# Binder swaps against a Parapoxvirus phosphatase-domain protein

The target is the tyrosine specific protein phosphatases domain-containing protein from Parapoxvirus.

Target sequence: MGDKSEWYARLLLRCTRAGPPLAMPSGMTRLTDHVYLGSAEDARAVLRGDSGVDFKCLVNMTMSKYSTPAGITAYHIPLRDDDKTNITSIMPALVKLLARLEAEKKPTLVHCVAGVNRSGAAAMGYVMHKRLAENPTMTQPARFVYFLKTYYEIRDLRGAFLENTNFRYQLIKMFVCDSPS

Starting minibinder sequence: MPPKDRDLEAASGKRDSEATRKTMKDKAKDVADLFSTPELENDPELLELEARLKEVMLEVLDAKPNQEAIVELAGKLFSVFEQLQEWKDRKVQ

Computed backbone of the complex, before any changes:
Amino acid sequence: MGDKSEWYARLLLRCTRAGPPLAMPSGMTRLTDHVYLGSAEDARAVLRGDSGVDFKCLVNMTMSKYSTPAGITAYHIPLRDDDKTNITSIMPALVKLLARLEAEKKPTLVHCVAGVNRSGAAAMGYVMHKRLAENPTMTQPARFVYFLKTYYEIRDLRGAFLENTNFRYQLIKMFVCDSPS
Amino acid sequence: MPPKDRDLEAASGKRDSEATRKTMKDKAKDVADLFSTPELENDPELLELEARLKEVMLEVLDAKPNQEAIVELAGKLFSVFEQLQEWKDRKVQ
């Protein structure tokens, strides 16, 4: 029950420990048709018009705000990147926002400073949300496998990704162990 | 309305420190550390379970995502997890 579920969550967390060191990511990563993951450097490129994509939205997870040009909407959702920050309270609203922007076909960059942990958590949560919605009869054991695959797929695309163990654990609890419906 | 580039924050959060990156052999040892006494790291039952977990993990990483494969892999993964829990319940306080 709760004790067994906690143990399985810790085993899954263990399975997401990285293998050999991966390089810090360079550039943004396209996660879905309209949602991208990136760094503050990527956000600066979007703000300059140098990104190569006509971005309509920025989701800024850094502690600092910035001004945006006409035609770009910025959402400021600041988080600290540490071993104590709770992301569970903000994740449902964040995922709902990203799903809405996707449905509206608005190219959106989700970013923090490095594009690894804070925005990585948003990215992981959003992709898991989409996969669960696309397969509403997915069993809890299947969610474990999908979490592993999603984590390693994004990691393979991007390099260093979601290395914050506190965030990975919270995502596991939210999307794998707890019932999303 | 011009963007204010200097408003973009320097790194304010601490990344997870160099999370120790490890080979698959090191992952097997980490499972023993999770169950945590050094005396148990050579337990033949644990070593067999760690080898099976490693094998299932490699299958998960290599598999293409189709529903039948995912269900089969989920069954294999949970079988190993259940056996690890039963081993833990017998051997670890």

All structures and binding outcomes here are computed predictions, not measurements.

## Leucine 53 to isoleucine

Leu53, in the binder's second helix, rests against target Cys15. Can its isomer isoleucine take over?

Prediction: Binding is expected to be far weaker, and no reliable bound arrangement emerges. Branching closer to the backbone may spoil the local packing. The starting design remains the current lead.

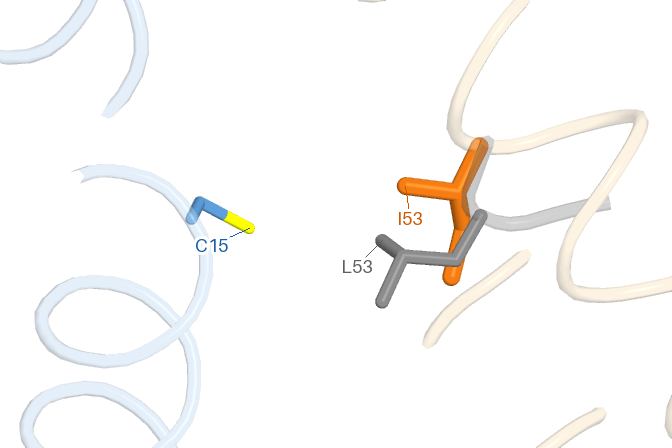
Leucine 53 to isoleucine, with the old side chain gray, the new one orange and target Cys15 blue. Each close-up shows one of several predicted models, with close polar atoms joined by dashes; the text goes by what most predictions agree on, which may be fewer bonds.

## Lysine 4 to methionine and lysine 88 to leucine

The binder's loop residue Lys4 has no lasting target contact, while its third-helix Lys88 touches target Trp7. What if they become methionine and leucine, both nonpolar?

Prediction: The pair brings a large predicted loss. Leu88 still touches Trp7, but the binder shifts and its Leu8 leaves target Arg44. These contacts do not explain the size of the loss, and neither swap can be singled out.

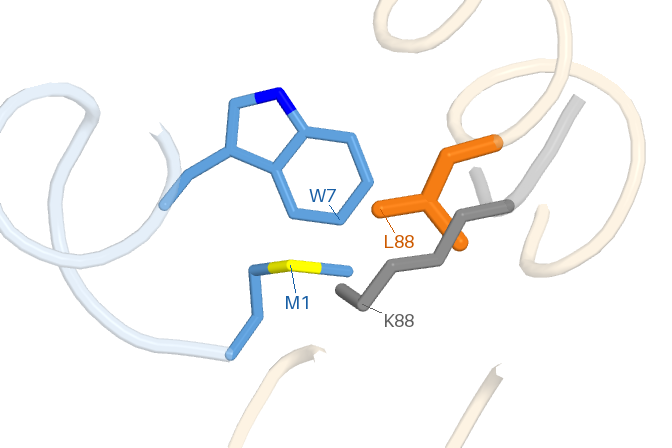
Lysine 88 to leucine, with target Met1 and Trp7.

## Valine 31 to alanine and phenylalanine 81 to leucine

Binder Val31, in the first helix, makes no consistent target contact. Phe81, in the third, nestles among target Tyr8, Leu11, Cys15 and Phe144. How do the smaller alanine and leucine fare?

Prediction: This design is predicted to bind far worse and cannot be placed with confidence. Leucine may underfill the ring's space, though the alanine could also contribute.

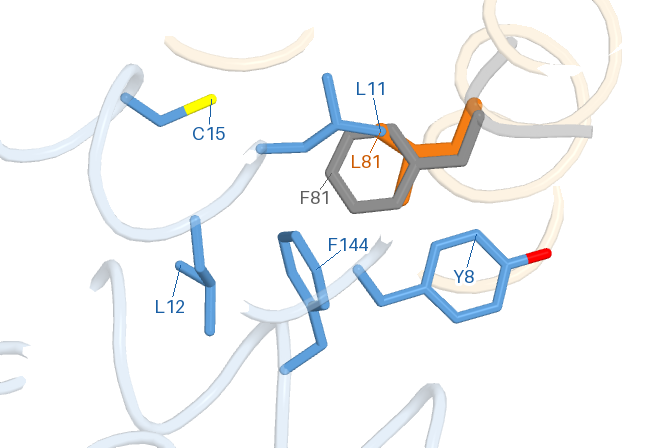
Phenylalanine 81 to leucine, with target Tyr8, Leu11, Cys15 and Phe144.

## Phenylalanine 81 to histidine

Can histidine, another flat ring, replace binder Phe81 in that same hydrophobic patch?

Prediction: Predicted binding is much weaker, with no dependable model of the complex. Histidine is probably too small and polar for these neighbors.

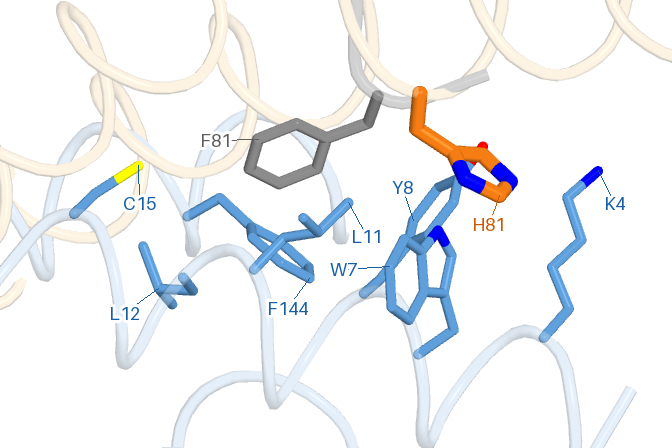
Phenylalanine 81 to histidine, overlaid on the earlier pose, with target Tyr8, Leu11, Cys15 and Phe144.

## Phenylalanine 81 to tryptophan

What does the larger tryptophan do where binder Phe81 meets target Leu11 and Phe144?

Prediction: The swap is expected to reduce affinity sharply, and the binder's placement is uncertain. The double ring may be too bulky.

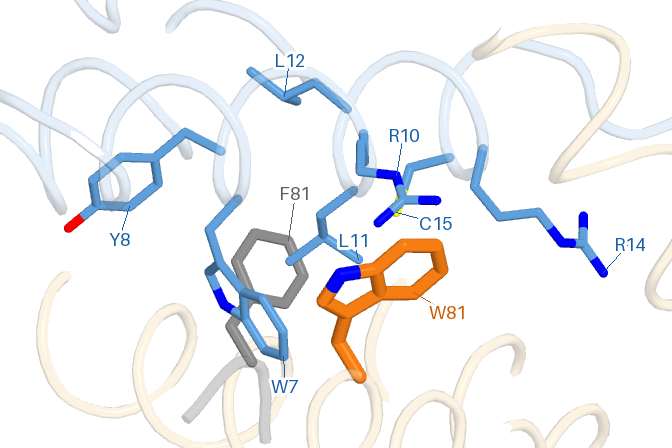
Phenylalanine 81 to tryptophan, with target Trp7, Tyr8, Leu11 and Cys15.

## Phenylalanine 81 to tyrosine

Tyrosine keeps the ring that binder Phe81 sets into this patch and adds a hydroxyl. How does the target respond?

Prediction: There is a large predicted loss, again without a trustworthy pose. Burying the hydroxyl may be costly. Together, these variants suggest a site sensitive to both size and polarity, and Phe81 stays.

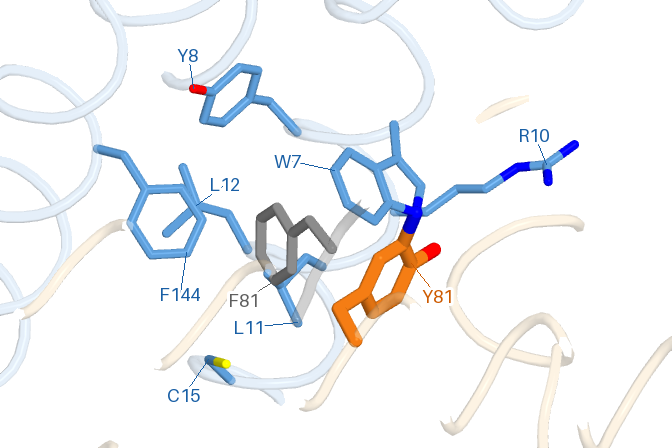
Phenylalanine 81 to tyrosine, with target Tyr8, Leu11, Cys15 and Phe144.

## Valine 60 to glutamine

Val60, in the binder's second helix, touches target Val145, Leu148 and Lys149, and its backbone hydrogen-bonds to that lysine. Does glutamine suit this spot?

Prediction: The design is predicted to bind much worse, and its contacts cannot be read reliably. A longer, polar side chain likely fits poorly against this largely nonpolar helix face.

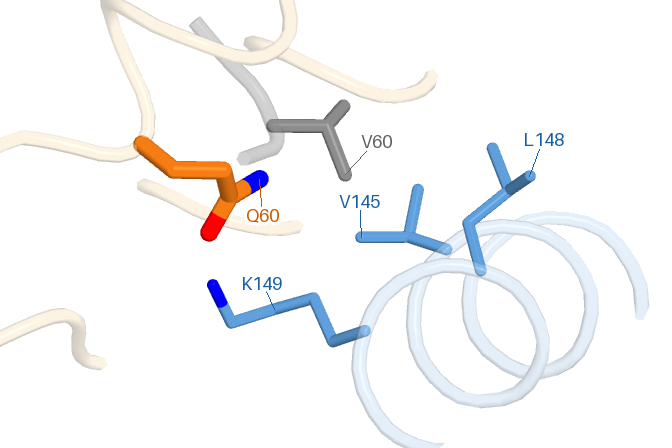
Valine 60 to glutamine, overlaid on the earlier pose, with target Val145, Leu148 and Lys149.

## Arginine 15 to lysine

Arg15 lies in a binder loop with no regular partner on the target. What follows from a swap to lysine?

Prediction: Predicted binding is essentially unchanged. The binder shifts and its Leu8 loses target Arg44, while Lys15 finds no partner either. Keeping the charge at an unengaged position probably matters little. The current lead retains arginine.

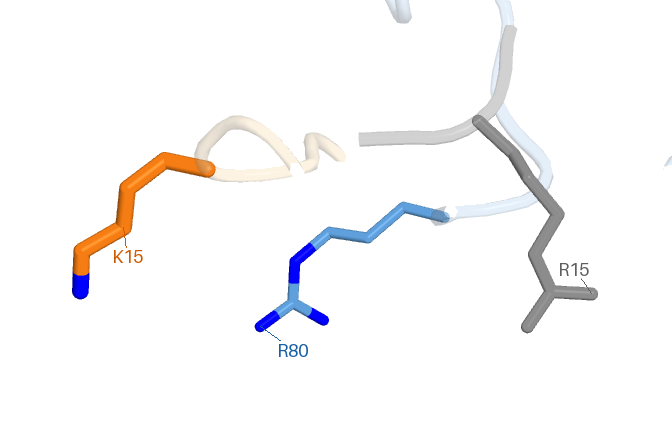
Arginine 15 to lysine, with the old binder overlaid on the new pose and target Arg80 shown.

## Methionine 57 to tyrosine and phenylalanine 78 to tyrosine

The binder's second-helix Met57 contacts target Cys15, Leu148 and Tyr152. Its third-helix Phe78 meets target Tyr8, Pro141 and Phe144. What happens with tyrosine at both?

Prediction: Together they are expected to reduce affinity greatly, leaving no convincing pose. Extra bulk and hydroxyls may disrupt snug packing, but either swap could be responsible.

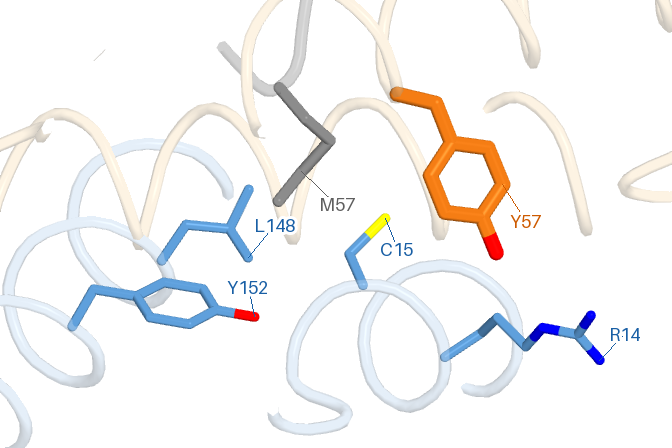
Methionine 57 to tyrosine, overlaid on the earlier pose, with target Cys15, Leu148 and Tyr152.

## Leucine 61 to asparagine

Leu61, in the binder's second helix, leans on target Tyr152. How does polar asparagine compare?

Prediction: Expected affinity stays about level. Asn61 gives up Tyr152, and its backbone hydrogen-bonds to target Lys149. The binder shifts, bringing its Leu8 to target Ala43 and its Ala11 to target Ser64. These contacts may offset the lost packing, but the swap is not kept.

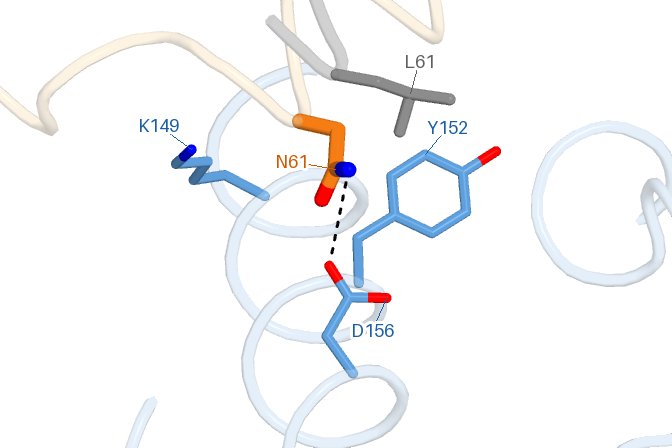
Leucine 61 to asparagine, with target Lys149, Tyr152 and Asp156.

## Alanine 74 to valine

Ala74, in the binder's third helix, sits against target Pro141. What do valine's two extra carbons bring?

Prediction: They bring a large predicted loss, with the binder's position unresolved. The helix probably lies too close to the target to admit a branched side chain.

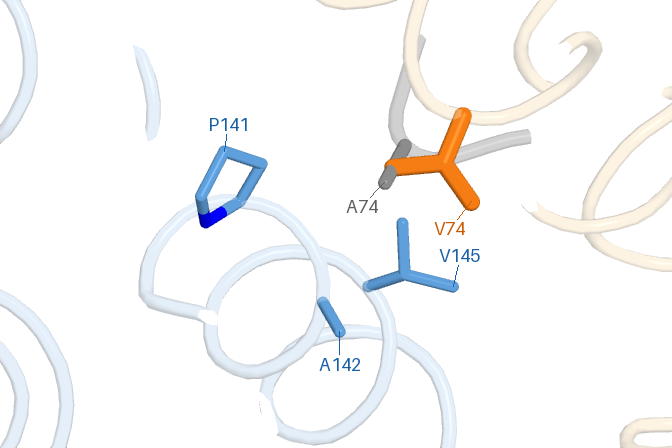
Alanine 74 to valine, overlaid on the earlier pose, with target Pro141, Ala142 and Val145.

## Valine 71 to glutamate

Val71, also in the binder's third helix, has no persistent target contact. Does a longer, charged glutamate change anything?

Prediction: The swap is expected to enhance affinity, and this design becomes the current lead. Glu71 touches target Thr139 and hydrogen-bonds to both its side chain and backbone, plausibly anchoring a loop valine cannot reach. As the pose adjusts, binder Thr23 and Met24 meet target Tyr152, although binder Met57 loses target Leu148.

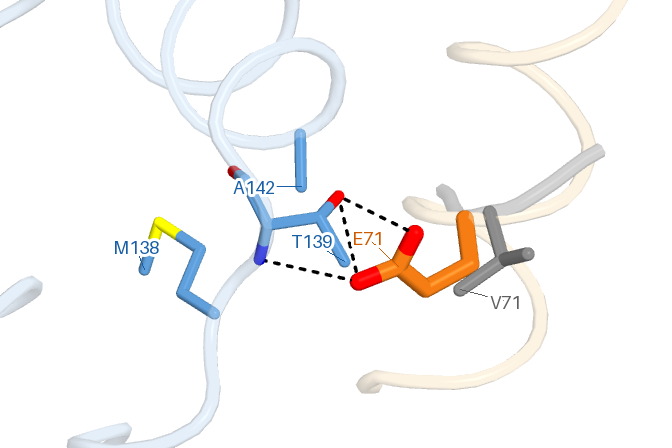
Valine 71 to glutamate, with target Met138, Thr139 and Ala142.

## Threonine 23 to methionine

In the current lead, first-helix Thr23 touches target Tyr152 and Arg155 and hydrogen-bonds to the latter. What comes of trading it for methionine?

Prediction: Predicted binding is stronger, so Met23 joins Glu71 in the current lead. Both contacts survive without the hydrogen bond, suggesting that a flexible nonpolar chain fits well here. Elsewhere, binder Leu8 gains target Leu31 and binder Met57 regains target Leu148, while a few other contacts lapse.

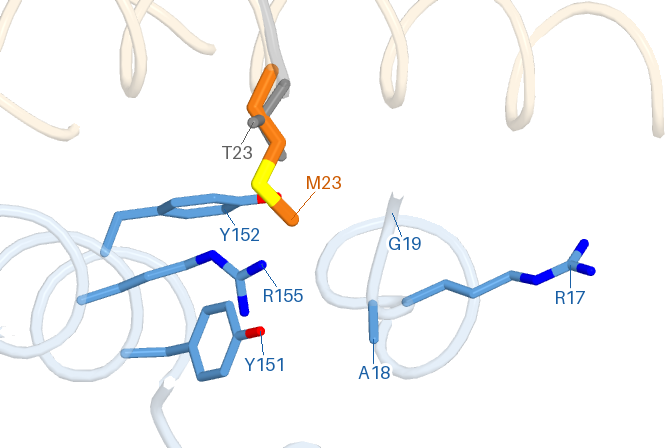
Threonine 23 to methionine, with target Arg17, Tyr151, Tyr152 and Arg155.

## Leucine 61 to lysine

Binder Leu61 now touches target Tyr152 and Glu153, with its backbone hydrogen-bonded to target Lys149. How does a positively charged lysine do here?

Prediction: This design is predicted to bind worse, so leucine stays. Lys61 keeps only Tyr152, the pose moves, and binder Arg15 loses a salt bridge to target Asp156. Since asparagine is tolerated in the starting design, lysine's length or its charge near Lys149 may matter more than polarity itself.

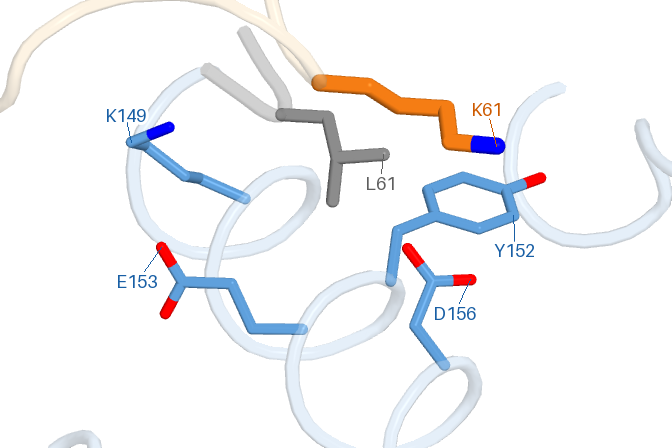
Leucine 61 to lysine, with target Lys149, Tyr152, Glu153 and Asp156.

## Aspartate 16 to leucine and leucine 73 to valine

The binder's loop residue Asp16 hydrogen-bonds through its backbone to target Asp156, and its third-helix Leu73 only grazes target Val145. What if they become leucine and valine?

Prediction: The pair gives a predicted gain, and both swaps are kept. Leu16 lies against target Tyr152, Glu153 and Asp156, while Val73 still just brushes Val145. Binder Arg6 gains a backbone-to-backbone hydrogen bond with target Arg30, though binder Arg15 loses its salt bridge. Replacing a negative charge near two acidic residues with nonpolar packing may help, but neither swap is tested alone.

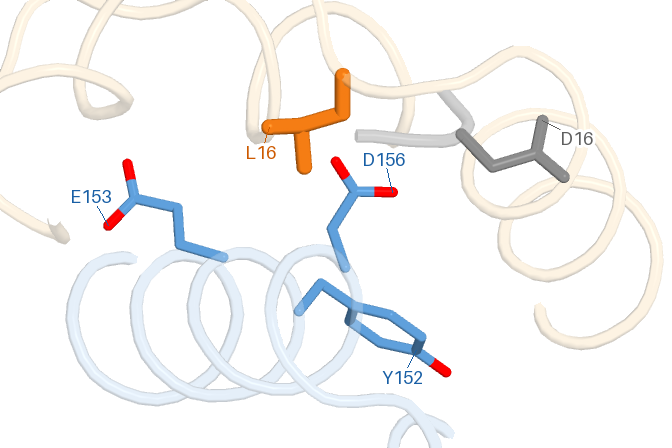
Aspartate 16 to leucine, with the old binder overlaid on the new pose and target Tyr152, Glu153 and Asp156 shown.

## What the predictions favor

The best design carries Leu16, Met23, Glu71 and Val73. It is predicted to bind far better than the start, with a confidently modelled interface.

Best sequence: MPPKDRDLEAASGKRLSEATRKMMKDKAKDVADLFSTPELENDPELLELEARLKEVMLEVLDAKPNQEAIEEVAGKLFSVFEQLQEWKDRKVQ

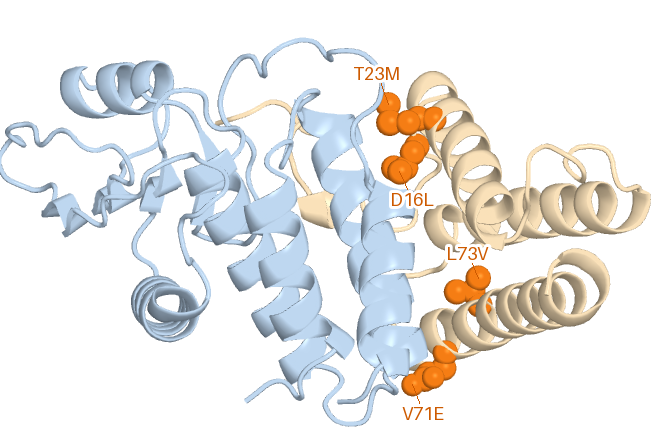
The whole final complex, with the target pale blue, the binder pale orange and side chains that differ from the start as orange spheres.

The predictions favor a closely fitted nonpolar center on the binder: phenylalanine at 81 against target Leu11 and Phe144, compact valine at 60, and small alanine at 74. Binder Leu53 is also worth preserving, as are Met57 and Phe78, though those two are tested only together.

Around that center, they favor a hydrogen-bond acceptor at binder position 71 that reaches target Thr139, and a flexible nonpolar side chain at 23 against target Tyr152 and Arg155. Leucine at binder position 16 probably helps too. On the binder, they argue against resizing or adding polarity to the ring at 81, adding bulk at 74, placing a long polar chain at 60, or putting lysine at 61.